The target was prostate and testis expressed protein 2, from Boreoeutheria, and the sequence used may cover only one domain of it. The site lay mostly on strands, with loops at their ends, and mixed hydrophobic side chains with polar and charged ones. The binder was a 63-residue minibinder.

Target sequence: MFVLVMICLFCQYWGVLNELEEEDRGLLCYKCKKYHLGLCYGIMTSCVPNHRQTCAAENFYILTKKGQSMYHYSRLSCMTNCEDINFLSFERRTELICCKHSNYCNLPMGL

Starting binder: MEKLNIDNYQFIFYRKEFYEEVYEAYKSGELPREFKDKDKDEVLRIFYRKFYGQGFNVAIRRL

Here is the predicted structure of the unmutated complex.
């Protein structure tokens, strides 16, 4: 008898559908290809993250010979599987900052 | 992909030979063993200055 298995699969499917519907309720993120000192070079728009995304700020730095980070610019987006992490590659650093606590939370502070 | 945890920081290596070099430096005491009192910028600077000439990619996150 497979009735219990079908019921469990149905319950799992139903729960996933409800979760997706609730995620449509209104987080908005900034979207900008190059953001620097309060200005988007190009067009500042918004995006709506899906359930696997958050608001994201990618802060790009150039590293000096002493290893000090010199801010260059930011990219603002909705990002899938965003994690708070830093990448070092050659003389560059990328700082990834993720948030979903409020609309437009991915505005870089103090940069 | 190899990972090394030192205190509350995780280093993620995309090249195994670089991981092995960093791990040997850690075992020998050439890297600090205590990172808990250091913010991300200081940890990045220490690591960068030690391994700068090697040109390897690494990801660093606070646990």
């Amino acid at each position: 008898m497979f009735v219990l298995v079908m019921i469990c699969l149905f319950c799992q499917y139903w729960g996933v559908l409800n979760e997706l519907e609730e995620e449509d309720r209104g987080l908005l993120c900034y979207k900008c290809k190059k953001y620097h000192l309060g200005l988007c070079y190009g067009i500042m728009t918004s995006c709506v993250p899906n359930h696997r995304q958050t608001c994201a700020a990618e802060n790009f730095y150039i590293l000096t010979k002493k290893g000090q980070s010199m801010y260059h610019y930011s990219r603002l987006s909705c990002m899938t599987n965003c994690e708070d992490i830093n990448f070092l590659s050659f003389e560059r650093r990328t700082e990834l900052i993720c948030c979903k606590h409020s609309n437009y939370c991915n505005l870089p502070m103090g940069l | 992909m190899e990972k090394l945890n030192i205190d509350n920081y995780q280093f993620i290596f995309y090249r195994k030979e670089f991981y092995e070099e960093v791990y040997e430096a850690y075992k020998s005491g050439e890297l600090p063993r205590e990172f808990k009192d250091k913010d991300k910028d200081e940890v990045l600077r220490i690591f960068y200055r030690k391994f700068y000439g090697q040109g390897f990619n690494v990801a660093i996150r606070r646990l």

All structures and binding changes here were computational predictions, and none was confirmed by measurement.

In the starting model, the binder's third strand paired with the target's backbone at N86 and L88. Its third helix lay against target L63, K66, G67, N86 and L88, while binder K40, D41 and R61 formed salt bridges with target E95, R93 and E83, respectively. Each round was built on and compared with the reference, the best design up to that point.

## Round 1: position 44

Changing L to W at position 44 of the binder was predicted to be deleterious. From the third helix, L44 had rested against target N86, L88 and R93. The indole may have been too bulky there, but the variant could not be placed reliably, so this remained a guess. The change was dropped.

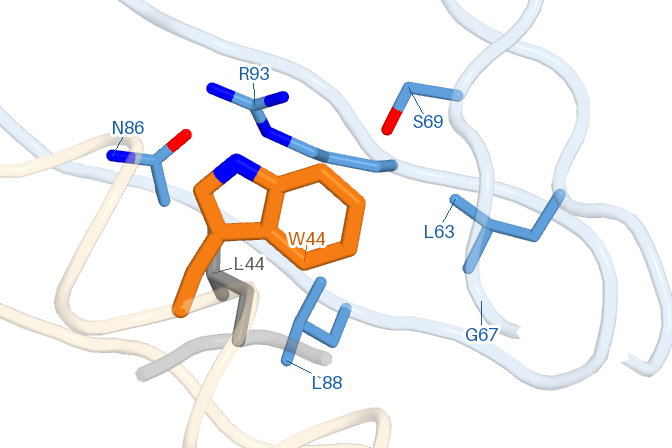
L to W at position 44 near target N86, L88 and R93, with the old side chain gray, the new one orange and target residues blue. Dashes in these pictures mark polar contacts in a single prediction; the text goes by what most predictions agree on, which may be fewer bonds.

## Round 2: positions 58 and 59

With V to M at position 58 and A to W at position 59, computed binding went down. Both sat in the binder's third strand, where V58 had shared a backbone hydrogen bond and side-chain contact with target L88, and A59 had touched target I85 and F87. Larger residues might have disturbed the pairing, but the model was too uncertain to show this. Neither change could be blamed alone, and neither was kept.

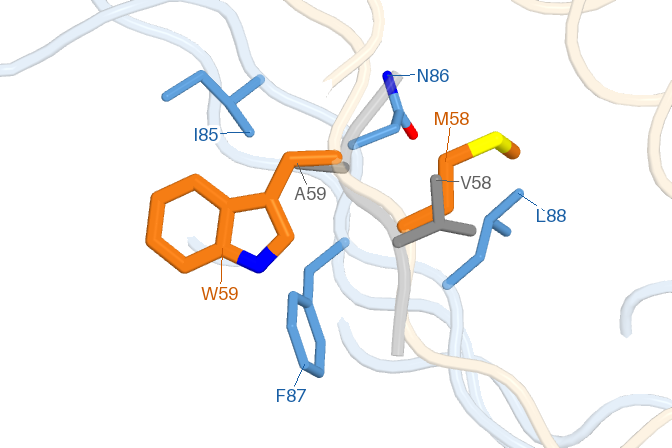
V to M at position 58 and A to W at position 59, with target I85, N86, F87 and L88.

## Round 3: position 59

A to N at position 59 was computed to be unfavorable. A polar amide replaced the methyl group that had faced target I85 and F87, plausibly a poor match for those nonpolar neighbors. No dependable binding geometry emerged, and alanine stayed.

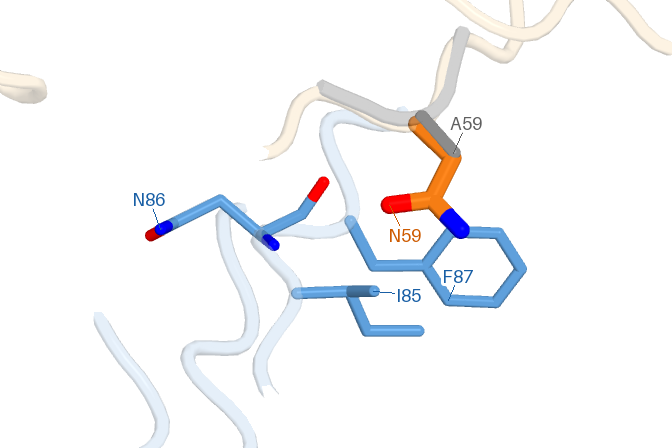
A to N at position 59 beside target I85, N86 and F87.

## Round 4: positions 48 and 59

Y to R at position 48, together with A to L at position 59, lowered computed binding. The binder's helical Y48 had lain against target L63 and G67, which offered arginine no countercharge, and leucine added bulk where A59 had met target I85 and F87. Either could have mattered, but the placement was uncertain. Both were discarded.

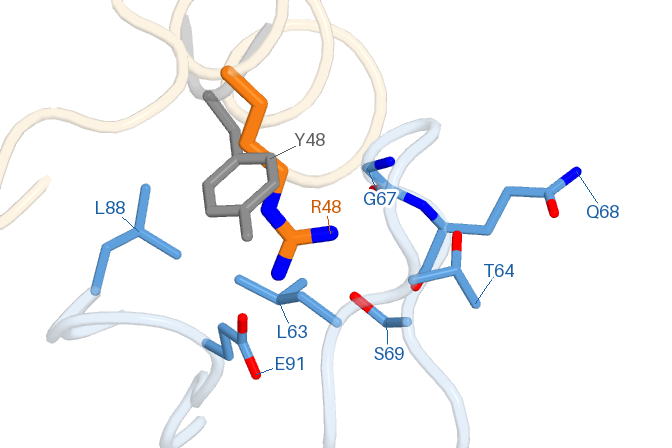
Y to R at position 48 near target L63, T64 and G67, with the variant laid onto the earlier design's pose.

## Round 5: positions 48 and 56

Computed binding went up sharply with Y to N at position 48 and F to I at position 56. Binder N48 kept the tyrosine's contacts with target L63 and G67 and added a hydrogen bond to the backbone of target T64. In the binder's loop, F56 had only grazed target L88, and I56 brushed L88 and S89.

Elsewhere, binder Y52 gained contact with target T64 and K65, and binder I60 with target L88. Removing the aromatic rings may have let the surfaces settle together, although the changes could not be credited separately. This variant became the reference.

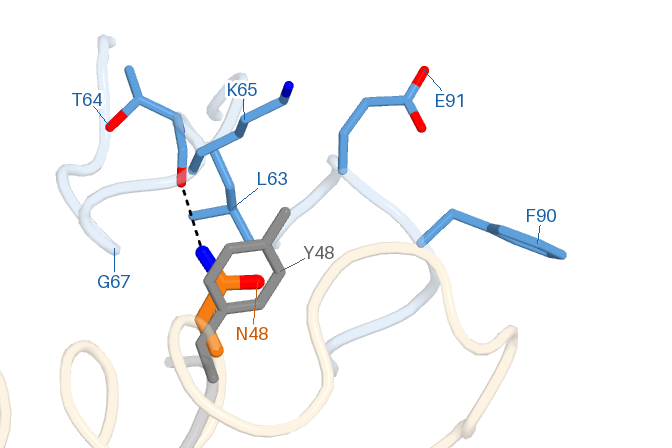
Y to N at position 48 with target L63, T64, K65 and G67.

## Round 6: positions 12 and 59

The pairing of I to M at position 12 and A to D at position 59 was predicted to be strongly deleterious. I12, in the binder's second strand, had made only glancing contact with target I85. Aspartate put a charge where A59 had met target I85 and F87, making it the likelier culprit, but it was not tested alone and the modelled complex was unreliable. The reference stood.

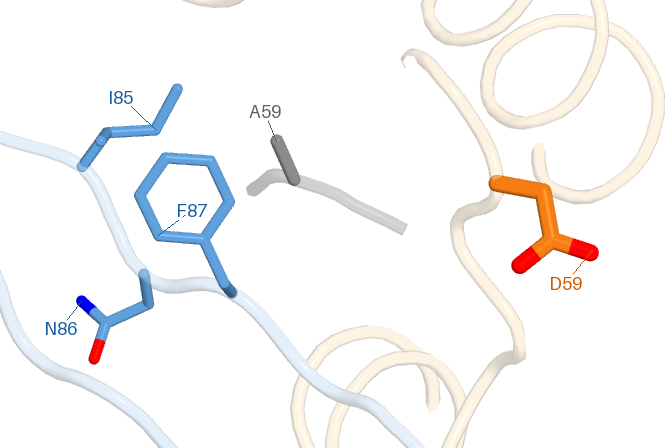
A to D at position 59 near target I85 and F87, with the variant laid onto the earlier design's pose.

## Round 7: position 57

N to T at position 57 was predicted to be beneficial. In the binder's third strand, N57 had touched target S89 and hydrogen-bonded to it, whereas T57 kept only the touch. The contacts therefore did not explain the gain, though threonine's preference for strands may have helped. T57 was carried forward.

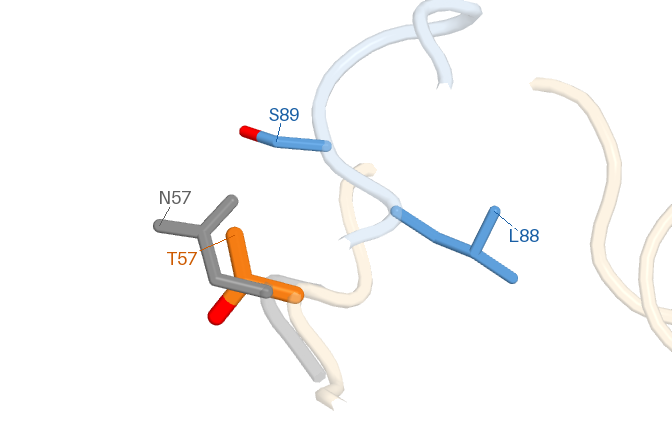
N to T at position 57 beside target L88 and S89.

## Round 8: position 32

After P to D at position 32, computed binding went down steeply. Neither residue, in the binder's second helix, made lasting contact with the target, yet binder Y52 lost its hold on target L63 and T64. The effect was presumably indirect, by a route the contacts did not reveal. The reference kept its proline.

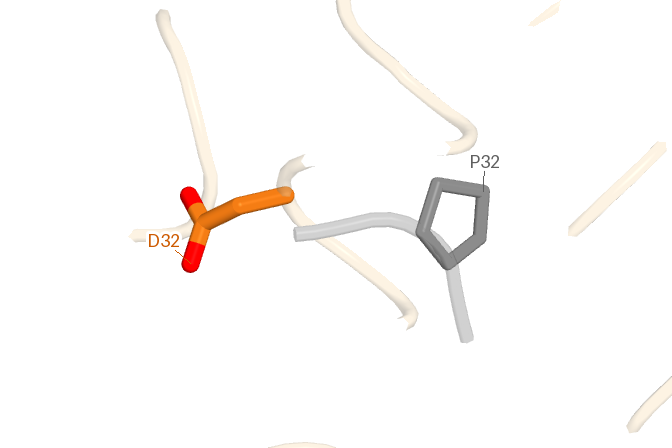
P to D at position 32, with the old binder laid onto the new pose and no target residue close enough to draw.

## Round 9: position 59

A to I at position 59 was computed to be unfavorable. Isoleucine met target I85 and F87 as alanine had, and binder T57 gained contact with F87, but binder Y52 came away from target L63. Nonpolar character was apparently not enough, and the added bulk may have shifted the binder. The change was not adopted.

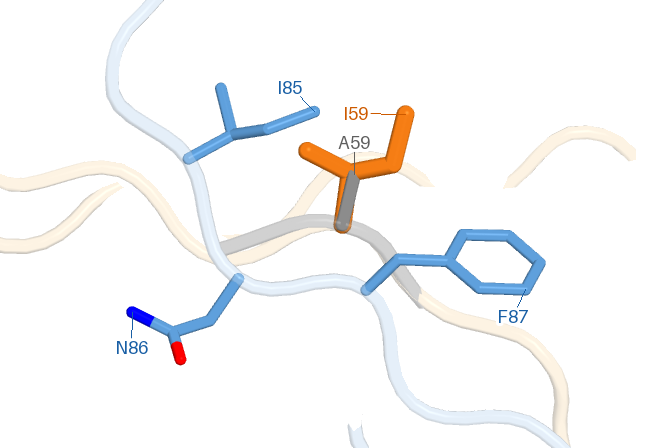
A to I at position 59 with target I85, N86 and F87.

## Round 10: position 60

Computed binding went up with I to V at position 60. This third-strand binder residue kept its backbone hydrogen bond with target N86 but gave up side-chain contact with target L88. Valine is also branched and suited to strands, and may simply have fitted more easily, though no new contact accounted for the gain. V60 entered the reference.

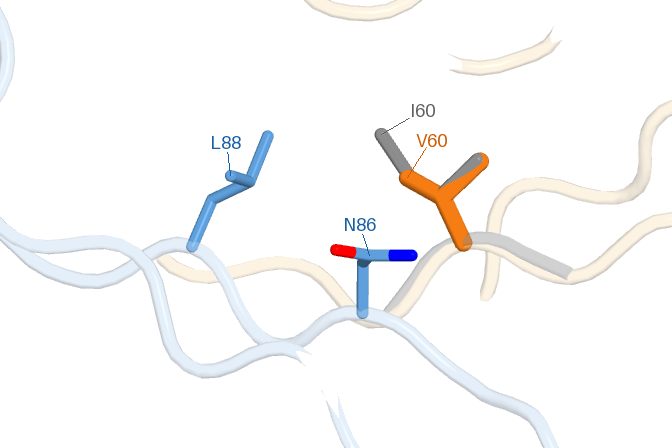
I to V at position 60 beside target N86 and L88.

## Round 11: position 44

L to F at position 44 was predicted to be strongly deleterious. The ring reached the same target residues as leucine, N86, L88 and R93, and binder D41 even moved away from the similarly charged target E95. Nothing there explained the loss, although the earlier tryptophan result also suggested that aromatic bulk fitted poorly. L44 remained.

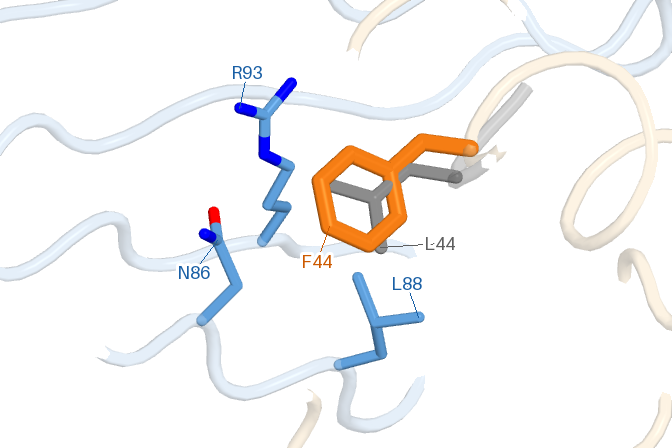
L to F at position 44 with target N86, L88 and R93.

## Round 12: positions 41 and 56

D to L at position 41 and I to N at position 56 were together computed to be highly unfavorable. The binder's helical D41 had formed a salt bridge with target R93, which leucine merely skimmed, and binder K40 lost its bridge to target E95. N56 still brushed target L88 and S89 but no longer reached F90.

Nearby like-charge encounters disappeared, and hydrogen bonds formed from binder Y52 to target E91 and binder T57 to target S89. The lost bridges may have outweighed these gains, though position 56 could also have contributed. Both changes were dropped.

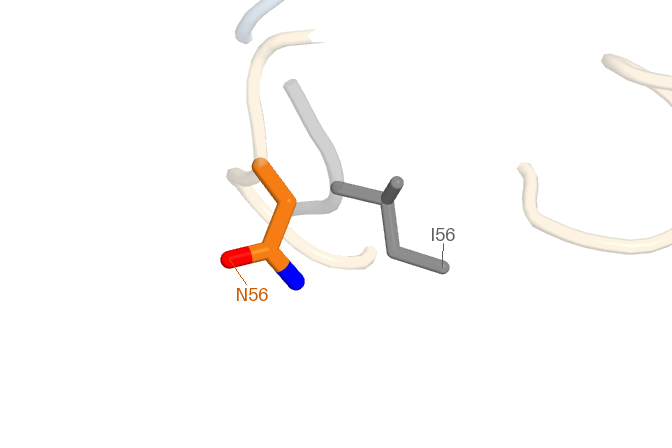
I to N at position 56, with no target residue close enough to draw.

## Round 13: positions 45 and 53

Computed binding went down substantially with R to T at position 45 and G to K at position 53. Binder T45 touched target G67 as arginine had, while K53 lost the loop glycine's faint contact with target E91. Binder Y52 gained a hydrogen bond to E91. These small shifts left the result unexplained, though threonine is a weak helix former and loops often rely on glycine's flexibility. The reference was unchanged.

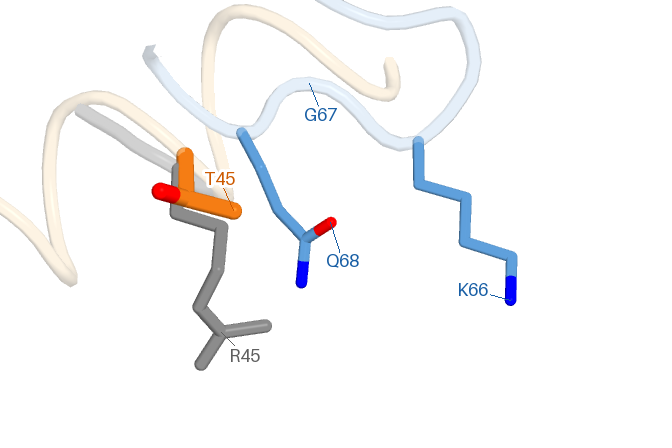
R to T at position 45 near target K66, G67 and Q68.

## Round 14: position 48

N to Q at position 48 was predicted to be deleterious. Both amides lay against target L63 and G67, but with glutamine, binder Y52 lost contact with L63. The longer polar side chain may have displaced its neighbor. N48 was retained.

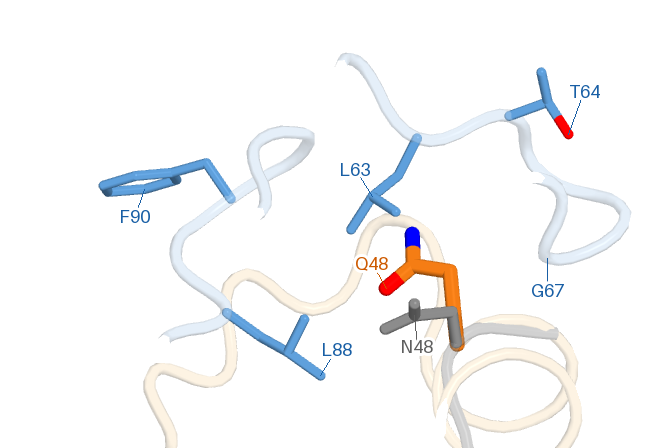
N to Q at position 48 with target L63, T64 and G67.

## Round 15: positions 48 and 52

The combination of N to S at position 48 and Y to F at position 52 was predicted to be neutral. Binder S48 still met target L63 and G67. In the loop, F52 kept the tyrosine's contacts with target T64, K65 and E91 but not L63. The amide and the ring hydroxyl seemed dispensable, unless opposing effects had cancelled. The reference stayed in place.

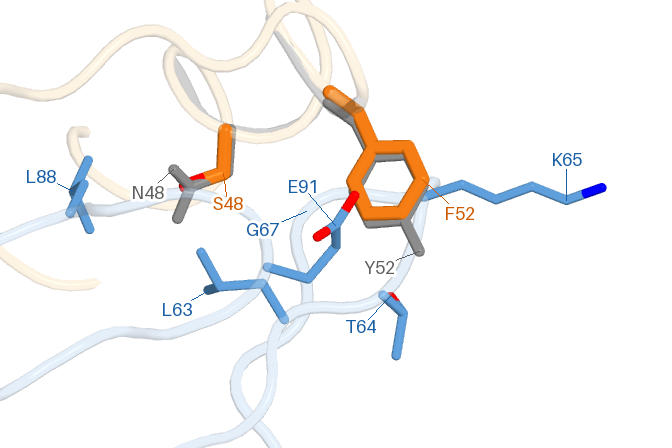
N to S at position 48 and Y to F at position 52, with target L63, T64, K65, G67 and E91.

## Round 16: positions 41 and 44

With D to P at position 41 and L to I at position 44, computed binding went down. Binder I44 preserved contact with target N86, L88 and R93, and binder V60 reached L88. However, P41 could not replace the salt bridge with target R93, binder K40 lost its bridge to target E95, and binder Y52 left target L63. As in round 12, the broken charge pairs were a plausible but unisolated cause. Neither change was kept.

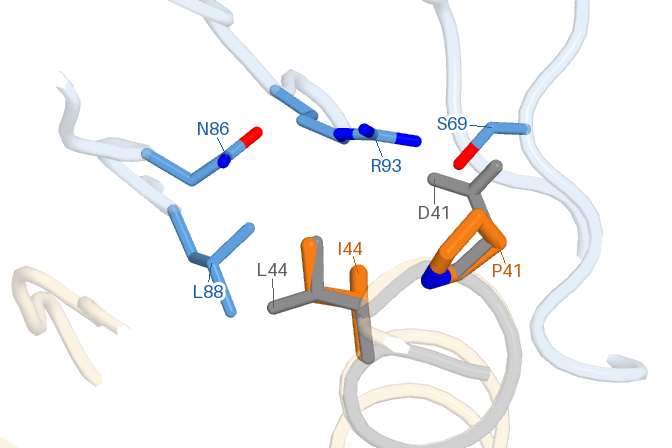
D to P at position 41 and L to I at position 44, with target N86, L88 and R93.

## Round 17: positions 32 and 48

P to D at position 32, combined with N to I at position 48, was computed to be highly favorable. Binder D32 stayed clear of the target, as proline had. I48 kept the contacts with target L63 and G67 and also reached L88, placing a branched hydrocarbon between the leucines.

Binder I56 now rested against target L88 and formed a backbone hydrogen bond with F90. Binder T57 moved from target S89 to F90, and binder L44 lost target L88 and R93. Since D32 alone had fared badly on an earlier reference, I48 was the likelier source of the gain, though it was never tested alone. Both changes joined the reference.

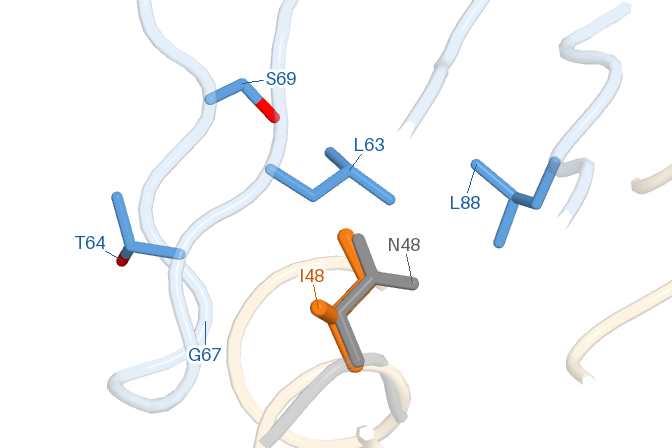
N to I at position 48 with target L63, G67 and L88.

## Round 18: position 59

A to R at position 59 sent computed binding down sharply. Arginine still touched target I85 and F87, but brought a long, charged side chain to a nonpolar surface. This fitted the inference that the position had little room for anything beyond alanine, which was retained.

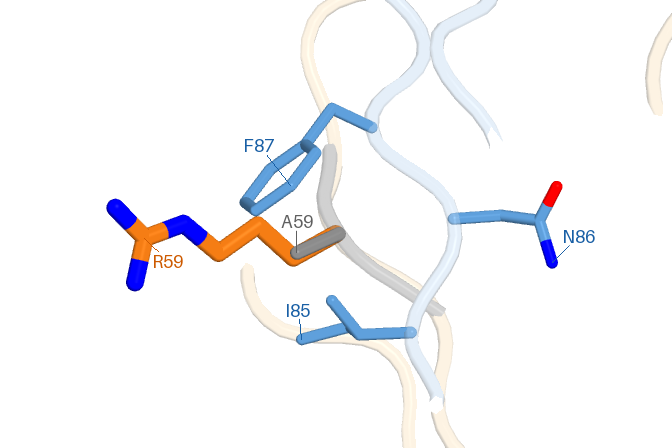
A to R at position 59 beside target I85, N86 and F87.

## The final design and what the predictions favored

The best design came from round 17 and differed from the start by D32, I48, I56, T57 and V60. Its predicted binding was far better than the starting binder's, and its interface was modelled with confidence.

Final binder: MEKLNIDNYQFIFYRKEFYEEVYEAYKSGELDREFKDKDKDEVLRIFIRKFYGQGITVAVRRL

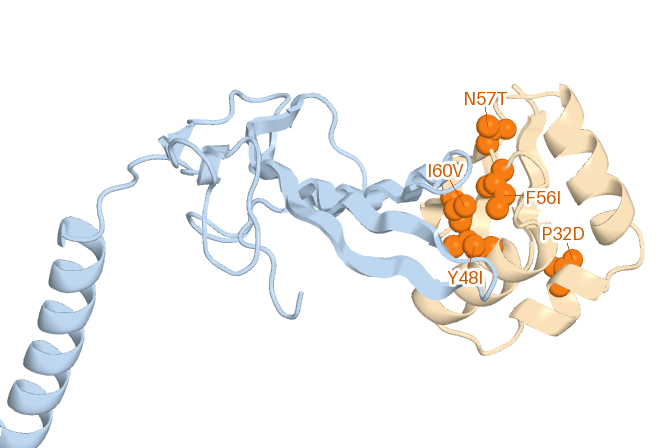
The whole final complex, with the target pale blue, the binder pale orange and side chains that differ from the start as orange spheres.

The predictions favored a binder that paired along the target's strand, with backbone hydrogen bonds from binder I56, V58 and V60 to target F90, L88 and N86. Compact, branched side chains suited this stretch, notably threonine at 57 and valine at 60. Alanine was preferred at 59, facing target I85 and F87, and every variant with a larger residue there fared worse.

On the binder's helix, the models favored a medium-sized hydrophobic residue at 48 to reach target L63, G67 and L88, with F47 also covering L88. Leucine was preferred over aromatics at 44. Loop residue Y52 supplied a ring against target L63, T64, K65 and E91, and losing its L63 contact often, though not always, accompanied lower computed binding.

The favored design also kept binder K40, D41 and R61 paired with target E95, R93 and E83, although none of these bridges was tested in isolation. The predictions argued against bulk or charge at binder position 59, aromatic rings at 44 and glutamine at 48, and, less directly, against giving up the aspartate at 41.